# Changing a minibinder against a Corynebacterium Nudix hydrolase domain-containing protein

The surface this binder covers is pieced together from helices, loops and short stretches of strand, and it mixes charged, polar and nonpolar side chains. It belongs to a Nudix hydrolase domain-containing protein from Corynebacterium.

Target sequence: MADLYRTLSSDLLVDAPILALRRDRISTATGEATREVVEHFGAAAVAAVRGGGDNREVLLIRQYRRPVGRYLWELPAGILDLVGEDPLTGAQRELAEEAGVAASTWHLLGDIATSPGTSEEICRIFLAEDVRPLTAQESDALPEAEGEEADMTHRWVPVAEAVDMVRRGEVENSIAVAGLLHLAVGTRREVTEPFAKTSALSDRRSVGQEPGTDMKHVR

Starting minibinder, 66 residues: GVEGIEKTTIIEFPNQDGTTGYLFLFEDENGKKLPQTTSAPSTITDEELAALVEEKARYVKALKDQ

Structure prediction before any mutation:
């Protein structure tokens, strides 16, 4: 059964900065099929939590998302677009860049395939605790936000309220829904668990590149 | 230092697995921000870390000049 789904041929149709589109011909239980696959770097996201007991708050961001044409409530998150960047380091970078905070205690909430019908994207979702604001020097050193991130806002929300937002359908981002519900049920896994990432895009664009290379600019 | 990199800020993220993640925030002579991430064993010496910072600074500068 290991060879039921073989790649018979594969064509790269689009190779863009943050994604690629390939067309595979594969074998299946009932014959050949064609599958278009969006290639993706993978992603990391962070449920950053401050306070304790009934005063626990989680950090949400609000960002315009062009593919759906509206603002969404989300967790701080980003693509793993630097060569050799493990997902925890990526999550720490994104939290600093998007939220202006750092955290010193980290656990794994879970890994999700965000849209497995069309995309290879796997997102690792972290719990971050013992949060501090960045110093002025650290904040001043970060790149300025551009595009949709320039219009992004953030809000510390009591955890119970954030979960209620999920229940009412006000949080629609799949990564945020999954992360908030894991937080609510008390998931705490170890960040050292293997990340079973599938990323043909990263595999291709990292060839011959030094660690830290921005893969968005590699062709 | 590296010519054309005027300022470096380091954010450290100690990990539970014996490594430390780093975000190096480089700034060029025009104020452009050039971030780089990497990791190293948490036992890295100050001399080794300084060498790693300089390596990444040279790399970033070389990319910028292309």
């Amino acid at each position: 059964m290991a060879d039921l789904y073989r790649t018979l041929s594969s064509d790269l149709l689009v190779d863009a900065p943050i994604l690629a589109l390939r067309r595979d011909r594969i074998s299946t239980a009932t014959g050949e099929a064609t599958r278009e696959v969006v290639e993706h770097f993978g992603a990391a996201a962070v449920a950053a939590v401050r306070g304790g007991g009934d005063n626990r708050e989680v950090l949400l961001i609000r960002q315009y998302r062009r593919p759906v044409g509206r603002y969404l409530w989300e967790l701080p998150a980003g693509i793993l677009d630097l060569v050799g960047e493990d997902p925890l380091t990526g999550a720490q970078r994104e939290l600093a860049e998007e939220a202006g905070v750092a955290a010193s205690t980290w656990h794994l909430l879970g890994d999700i395939a965000t849209s497995p019908g069309t995309s290879e994207e796997i997102c690792r979702i972290f719990l971050a605790e013992d949060v501090r604001p960045l110093t002025a020097q650290e904040s001043d050193a970060l790149p300025e936000a551009e595009g949709e991130e320039a219009d992004m806002t953030h809000r510390w929300v009591p955890v119970a309220e954030a979960v209620d937002m999920v229940r009412r359908g006000e949080v629609e981002n799949s990564i945020a829904v999954a992360g908030l519900l894991h937080l609510a049920v008390g998931t705490r896994r170890e960040v050292t668990e293997p990340f079973a990432k599938t990323s043909a895009l990263s595999d291709r664009r990292s060839v011959g590149q030094e660690p830290g290379t921005d893969m968005k600019h590699v062709r | 230092g590296v010519e054309g990199i005027e300022k470096t800020t380091i954010i450290e993220f100690p990990n539970q697995d014996g490594t430390t993640g780093y975000l190096f925030l480089f700034e060029d002579e025009n104020g452009k921000k050039l971030p780089q991430t990497t990791s190293a064993p948490s036992t890295i010496t100050d001399e080794e870390l300084a060498a790693l910072v300089e390596e990444k600074a040279r790399y970033v500068k070389a990319l910028k000049d292309q």

All structures and outcomes here are computed predictions, and none has been tested at the bench. Each variant is built on the best design so far, called the baseline, and compared with it. Every change is made in the binder. The first baseline is the starting design, which has no reliable placement on the target.

## Thr37 to Arg

Problem: Is the Thr37 to Arg variant a predicted improvement over the baseline for binding the target?

Solution: No, it is a predicted step backward. The change puts a long, positive side chain in place of a small polar one on the binder's third strand. Neither design is placed with confidence, so contacts cannot explain the result. Thr37 stays.

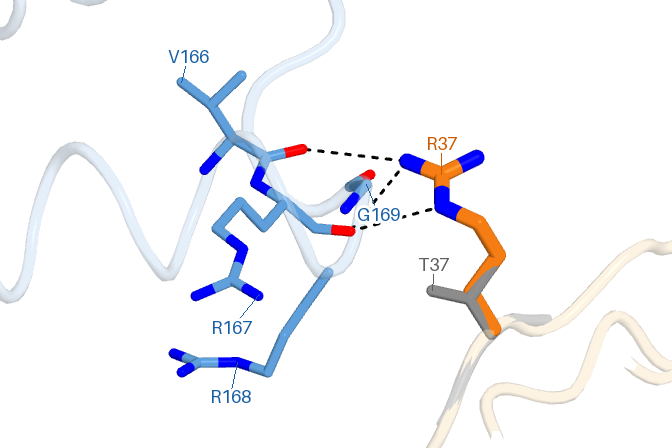
Thr37 to Arg, with the old binder laid onto the new pose, showing the old side chain in gray, the new one in orange and target Val166, Arg167, Arg168 and Gly169 in blue. Dashes in these pictures mark polar contacts in a single prediction; the description keeps to bonds found in a majority of the models.

## Leu25 to Trp

Problem: Which direction does predicted binding move with Leu25 to Trp?

Solution: Downward. With a bulky aromatic ring on its second strand, the binder still lacks a settled position, and there are no trustworthy contacts to compare. The starting design remains the baseline.

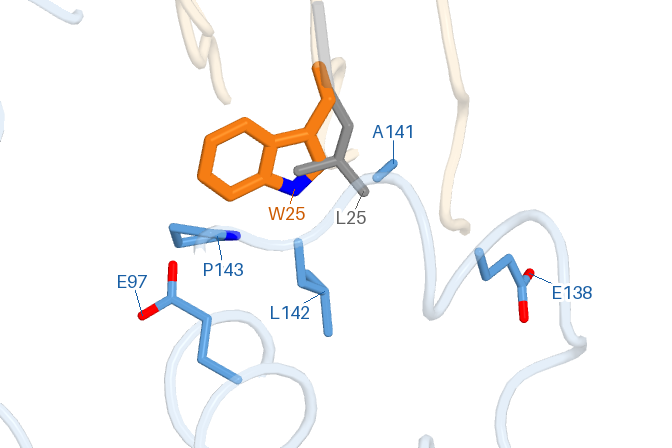
Leu25 to Trp, with target Glu97, Glu138, Ala141, Leu142 and Pro143.

## Thr8 to Leu and Leu25 to Ile

Problem: Should Thr8 to Leu and Leu25 to Ile go into the affinity-maturation round?

Solution: Yes; together they are predicted to boost binding. The binder now takes a definite position, with Ile25 resting against target Ala141 and Leu142, a nonpolar patch suited to a branched hydrocarbon side chain. Leu8, on the first strand, makes no consistent contact. That suggests a role for Ile25, but the changes arrive together and the credit cannot be divided. Both enter the baseline.

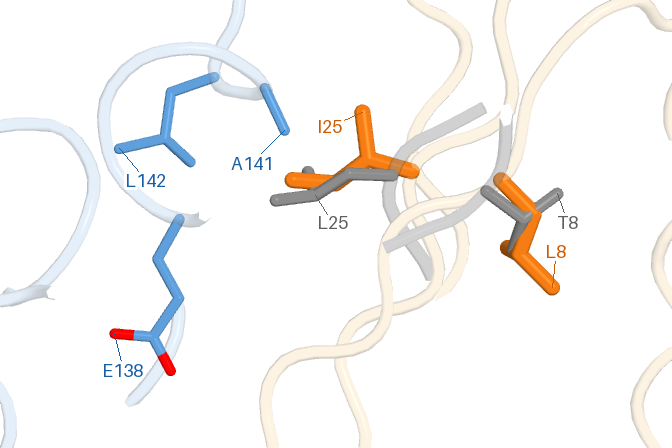
Thr8 to Leu and Leu25 to Ile, with target Glu138, Ala141 and Leu142.

## Pro35 to Leu and Thr37 to Arg

Problem: Is modelled binding worse or better with Pro35 to Leu and Thr37 to Arg?

Solution: Far worse. On the baseline's third strand, Pro35 has no lasting contact, while Thr37 hydrogen-bonds to target Glu85 and sits against target Thr89 and Arg93. The variant cannot be placed reliably. Arginine may crowd this spot and repel the target's Arg93, though Leu35 could share the blame. Neither change is kept.

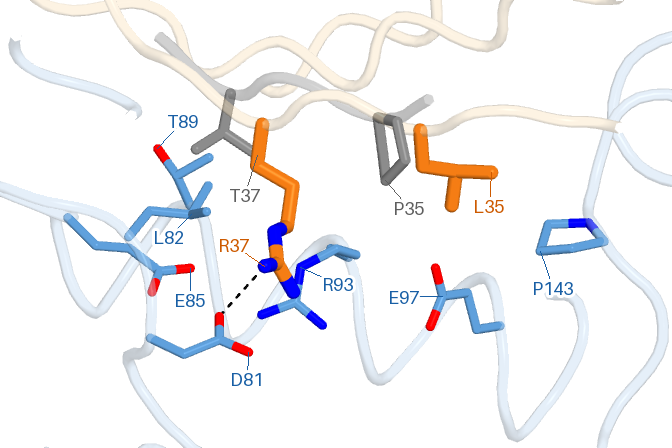
Pro35 to Leu and Thr37 to Arg, with target residues including Glu85, Thr89, Arg93, Glu97 and Pro143.

## Lys33 to Asn

Problem: Where does the Lys33 to Asn variant stand relative to the baseline in predicted binding?

Solution: Behind it. Lys33 reaches from the third strand to hydrogen-bond with the backbone of target Asp140 and Ala141, and lies along target Pro143. With asparagine the binder's placement becomes uncertain, perhaps because the shorter side chain cannot span that gap. Lys33 is retained.

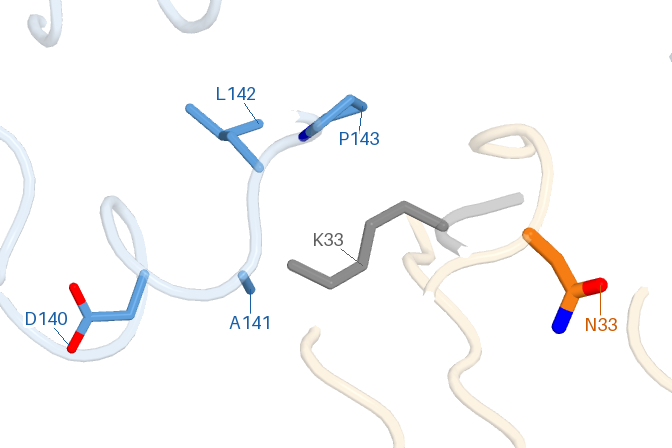
Lys33 to Asn, with target Asp140, Ala141, Leu142 and Pro143.

## Ile25 to Phe and Gln36 to Met

Problem: Do Ile25 to Phe and Gln36 to Met improve on the baseline's predicted binding?

Solution: No, they are a step backward. In the baseline, Ile25 meets target Ala141 and Leu142, and third-strand Gln36 touches target Gly212 and hydrogen-bonds to its backbone. The variant has no dependable pose. Phenylalanine may be too bulky, and methionine cannot donate that hydrogen bond; either could be responsible. Both are dropped.

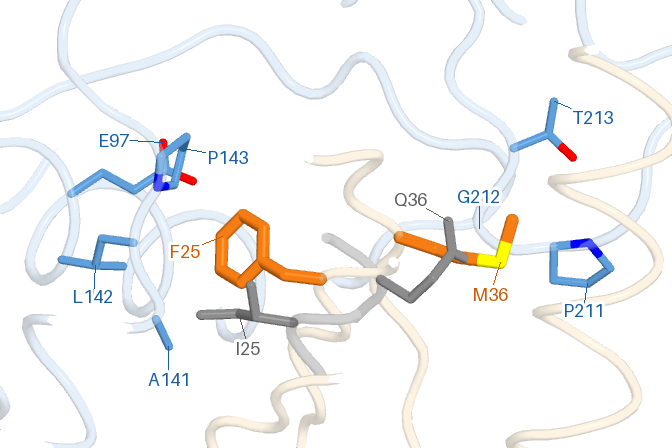
Ile25 to Phe and Gln36 to Met, with target residues including Ala141, Leu142, Pro211, Gly212 and Thr213.

## Ile11 to Leu and Thr37 to Val

Problem: Which way does computed binding move with Ile11 to Leu and Thr37 to Val?

Solution: Downward. The variant's position on the target is unresolved. Valine matches threonine in shape but lacks the hydroxyl, so it probably gives up the hydrogen bond to target Glu85. Leucine also reshapes the first-strand side chain that leans on target Glu138, and the effects cannot be separated. The baseline stands.

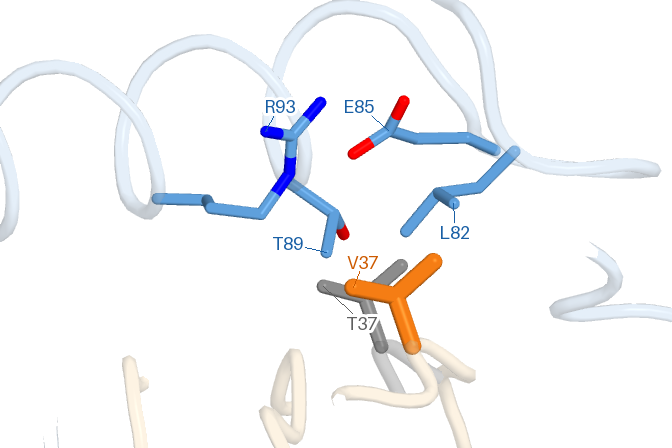
Thr37 to Val, with target Leu82, Glu85, Thr89 and Arg93.

## Gly21 to Ser

Problem: Does Gly21 to Ser belong in the affinity-maturation round?

Solution: Yes; it is expected to strengthen binding. Gly21, on the second strand, only grazes target Thr89 and Gln92. Serine hydrogen-bonds to both and fits against Thr89. Its small, hydroxyl-bearing side chain appears to fill a gap beside the polar face of this target helix. Ser21 is carried forward.

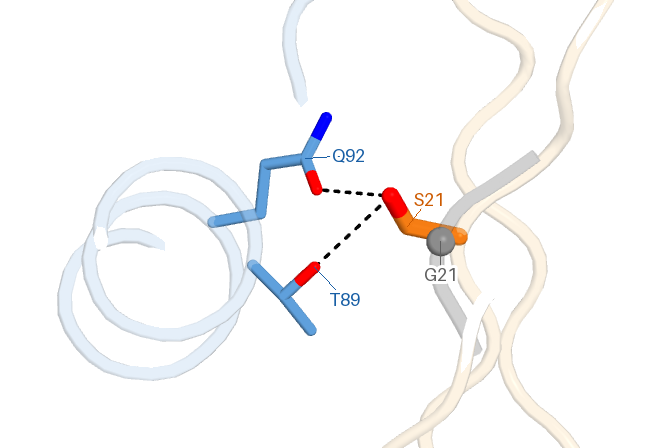
Gly21 to Ser, with target Thr89 and Gln92.

## Phe13 to Pro and Tyr22 to Ser

Problem: Is predicted binding worse or better with Phe13 to Pro and Tyr22 to Ser?

Solution: Much worse. Phe13 on the first strand covers target Gln92 and Ala102, whereas Tyr22 on the second just brushes target Thr89. Without these rings, no clear pose emerges. Proline also lacks a backbone NH and may disturb the strand, while the loss of tyrosine could loosen the binder's own fold. Both changes are discarded.

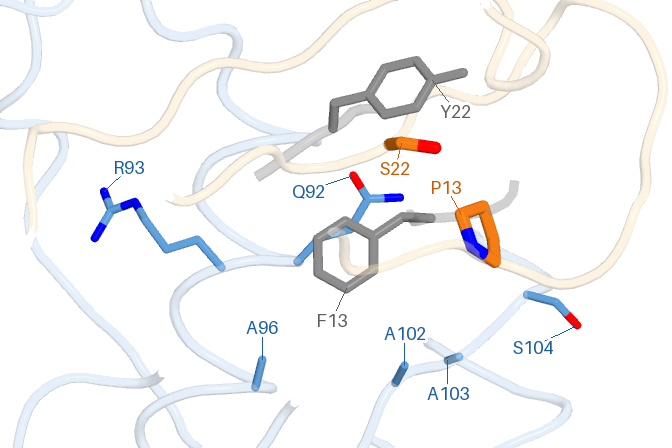
Phe13 to Pro and Tyr22 to Ser, with the variant laid onto the earlier design's pose beside target residues including Gln92, Arg93, Ala96 and Ala102.

## Phe13 to Thr

Problem: Where does the Phe13 to Thr variant stand against the baseline in modelled binding?

Solution: Far behind. The ring that lies on target Gln92 and Ala102 is gone, and the binder again cannot be located with confidence. Threonine generally suits strands, so the loss of a large nonpolar surface is a likelier cause than backbone strain. That reading fits the proline variant too. Phe13 stays.

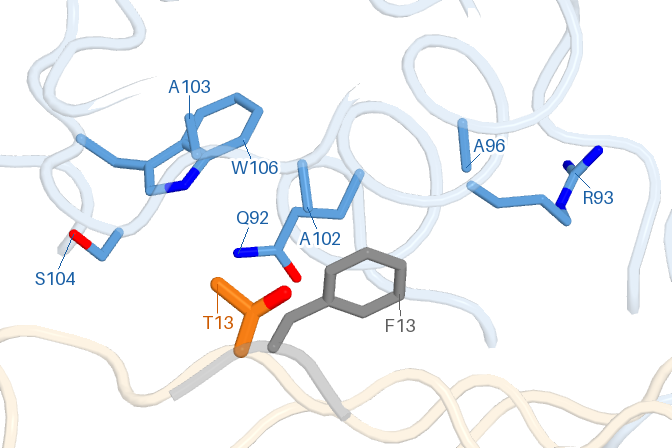
Phe13 to Thr, with target residues including Gln92, Ala96, Ala102 and Trp106.

## Ile25 to Lys

Problem: Is the Ile25 to Lys variant an improvement in predicted binding?

Solution: No, it loses ground. Lysine brings a charge to the position facing nonpolar target Ala141 and Leu142, and the pose becomes doubtful. A flexible, charged side chain probably covers this patch less well than isoleucine. The change is left out.

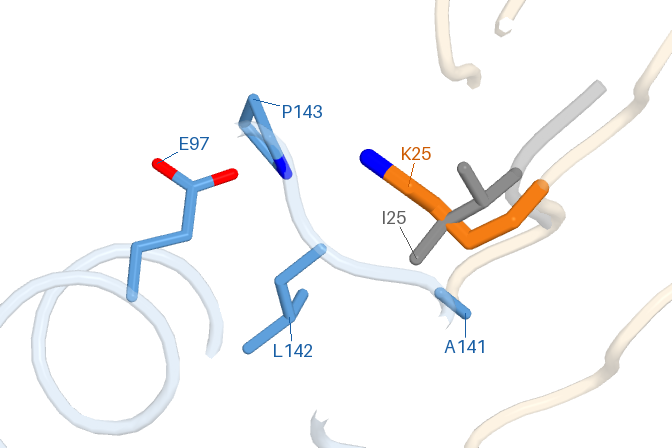
Ile25 to Lys, with target Glu97, Ala141, Leu142 and Pro143.

## Ile11 to Asn and Lys56 to Thr

Problem: In which direction do Ile11 to Asn and Lys56 to Thr move predicted binding?

Solution: Steeply downward. In the baseline, Ile11 presses on target Glu138, and Lys56 in the binder's helix skims target Pro211. The variant has no credible placement. Asparagine is polar and less at home in strands, so it may weaken both contact and fold, but Thr56 cannot be cleared. Neither is adopted.

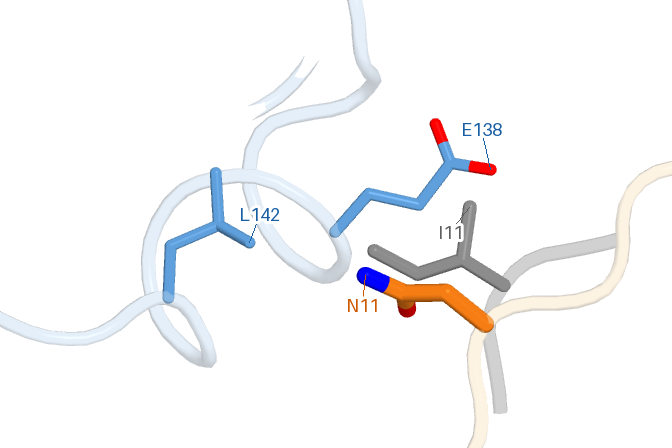
Ile11 to Asn, with target Glu138 and Leu142.

## Ile25 to Asn

Problem: Should Ile25 to Asn go into the affinity-maturation round?

Solution: No; it is predicted to undermine binding. An amide replaces the hydrocarbon that meets target Ala141 and Leu142, leaving the binder without a well-defined position. Since neutral asparagine falls behind as lysine does, the common cause is probably lost nonpolar packing. Ile25 remains.

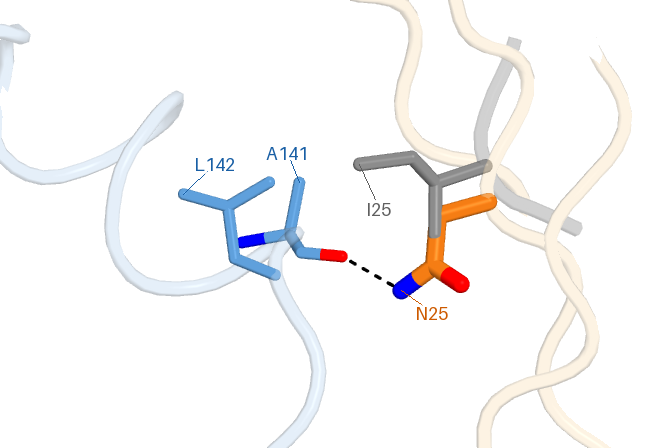
Ile25 to Asn, with target Ala141 and Leu142.

## Pro35 to Met and Tyr59 to Leu

Problem: Is computed binding worse or better with Pro35 to Met and Tyr59 to Leu?

Solution: Better. Where proline has no regular partner, Met35 reaches target Glu97 and Pro143. In the binder's helix, Leu59 sits against target Gly212, replacing tyrosine's contact with target Glu210. Methionine's long, flexible side chain plausibly fills unused space, though neither change is tested alone. Both join the baseline.

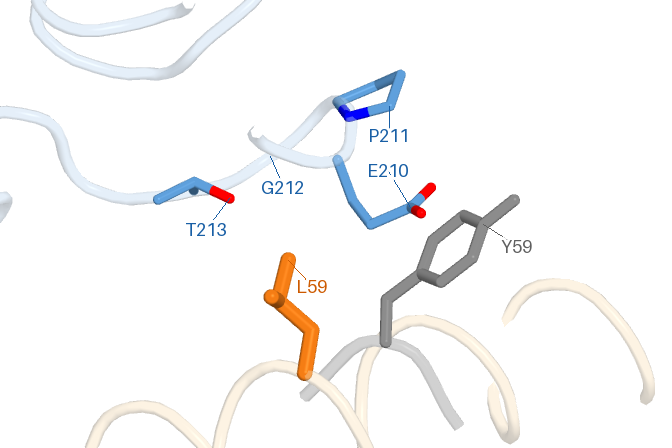
Tyr59 to Leu, with target Glu210, Pro211, Gly212 and Thr213.

## Ser39 to Lys

Problem: Where does the Ser39 to Lys variant stand relative to the baseline in expected binding?

Solution: Ahead of it. This third-strand position trades serine's hydrogen bond to target Thr89 for a salt bridge with target Asp86. Lysine's length and positive charge seem to suit that acidic loop residue well enough to outweigh the lost bond. Lys39 is kept.

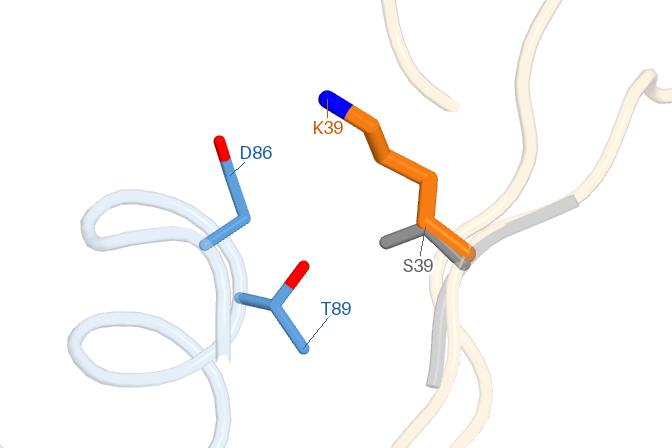
Ser39 to Lys, with target Asp86 and Thr89.

## Thr9 to Val and Ile10 to Thr

Problem: Is the variant with Thr9 to Val and Ile10 to Thr an improvement in predicted binding?

Solution: Yes, an improvement. On the first strand, Thr9 touches target Ala141, while Val9 extends that contact to target Gln137 and Glu138. Binder Leu8 now meets target Ala141 as well. Position 10 has no persistent contact before or after. Swapping a hydroxyl for a methyl may seat the strand more snugly on this target helix, although Thr10 could help indirectly. Both are carried forward.

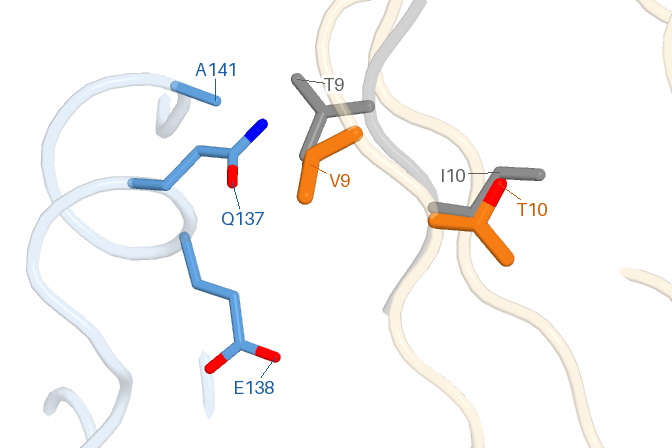
Thr9 to Val and Ile10 to Thr, with target Gln137, Glu138 and Ala141.

## Lys64 to Arg

Problem: Which direction does modelled binding move with Lys64 to Arg?

Solution: Nowhere; it stays about flat. This position in the binder's helix does not steadily engage the target with either side chain, and the positive charge is preserved, which probably explains the lack of effect. The baseline keeps Lys64.

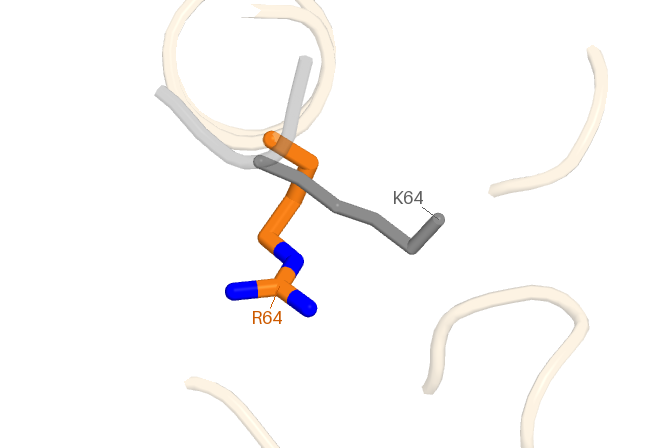
Lys64 to Arg, with no target residue near enough to be drawn.

## Asn15 to Tyr and Thr37 to Ser

Problem: Should Asn15 to Tyr and Thr37 to Ser go into the affinity-maturation round?

Solution: No; together they are predicted to weaken binding. On the first strand, Tyr15 gives up asparagine's hydrogen bond to target Gln92 and lies against target Leu88, Ser104 and Trp106. Binder Gln16 gains a backbone-to-backbone hydrogen bond with target Ser104 and a contact with target Thr105. Ser37 still bonds to target Glu85 but loses threonine's packing against target Thr89 and Arg93.

Elsewhere, binder Ser21 loses its bond to target Gln92, Leu8 parts from target Ala141, and Val9 from target Glu138. These scattered losses apparently outweigh the gains, though neither change can be singled out. Both are set aside.

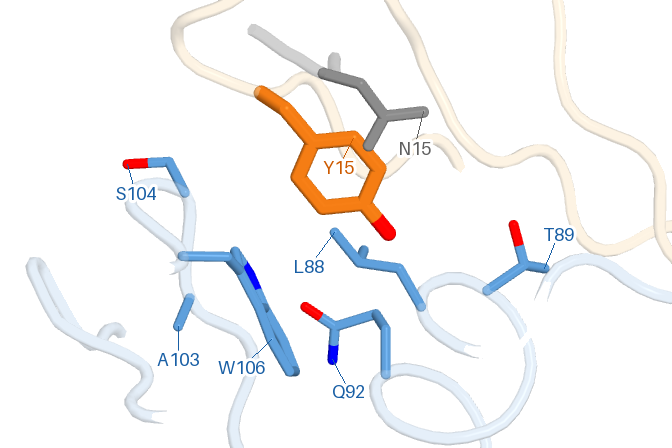
Asn15 to Tyr, with target residues including Leu88, Gln92, Ser104 and Trp106.

## The resulting design

The best design overall: GVEGIEKLVTIEFPNQDGTTSYLFIFEDENGKKLMQTTKAPSTITDEELAALVEEKARLVKALKDQ

It carries Thr8 to Leu, Thr9 to Val, Ile10 to Thr, Gly21 to Ser, Leu25 to Ile, Pro35 to Met, Ser39 to Lys and Tyr59 to Leu. Its predicted binding is far better than the starting design's, and its interface is modelled with confidence.

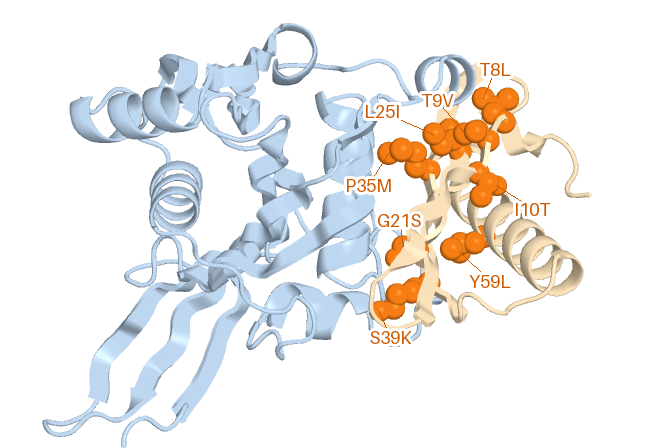
The whole final complex, with the target in pale blue, the binder in pale orange and the side chains that differ from the start as orange spheres.

## What this target wants from a binder

The predictions favor a binder whose strands present nonpolar side chains to two areas. An aromatic Phe13 covers target Gln92 and Ala102. Aliphatic Leu8, Val9, Ile11 and Ile25 share the area formed by target Gln137, Glu138, Ala141 and Leu142. Nearby, binder Leu23 and Met35 lie against target Arg93, with Met35 also reaching target Glu97 and Pro143.

Around this packing, they favor polar side chains of matching reach: a small Ser21 for target Thr89 and Gln92, Asn15 for target Gln92, Thr37 with both hydroxyl and methyl for target Glu85, Thr89 and Arg93, and a positive Lys39 for target Asp86. Binder Lys33, Gln36 and Lys56 hydrogen-bond to the target backbone at Asp140, Gly212 and Pro211 respectively, while Leu59 and Leu63 rest on target Gly212 and Thr213.

The evidence is most direct at binder positions 13, 21, 25, 33 and 39, where single changes can be read against modelled contacts. The predictions disfavor removing the ring at 13, placing polar or bulky aromatic residues at 25, shortening Lys33 and putting arginine at 37. Paired changes also suggest caution in replacing Ile11, Asn15 or Gln36, and in stripping either the hydroxyl or the methyl from Thr37.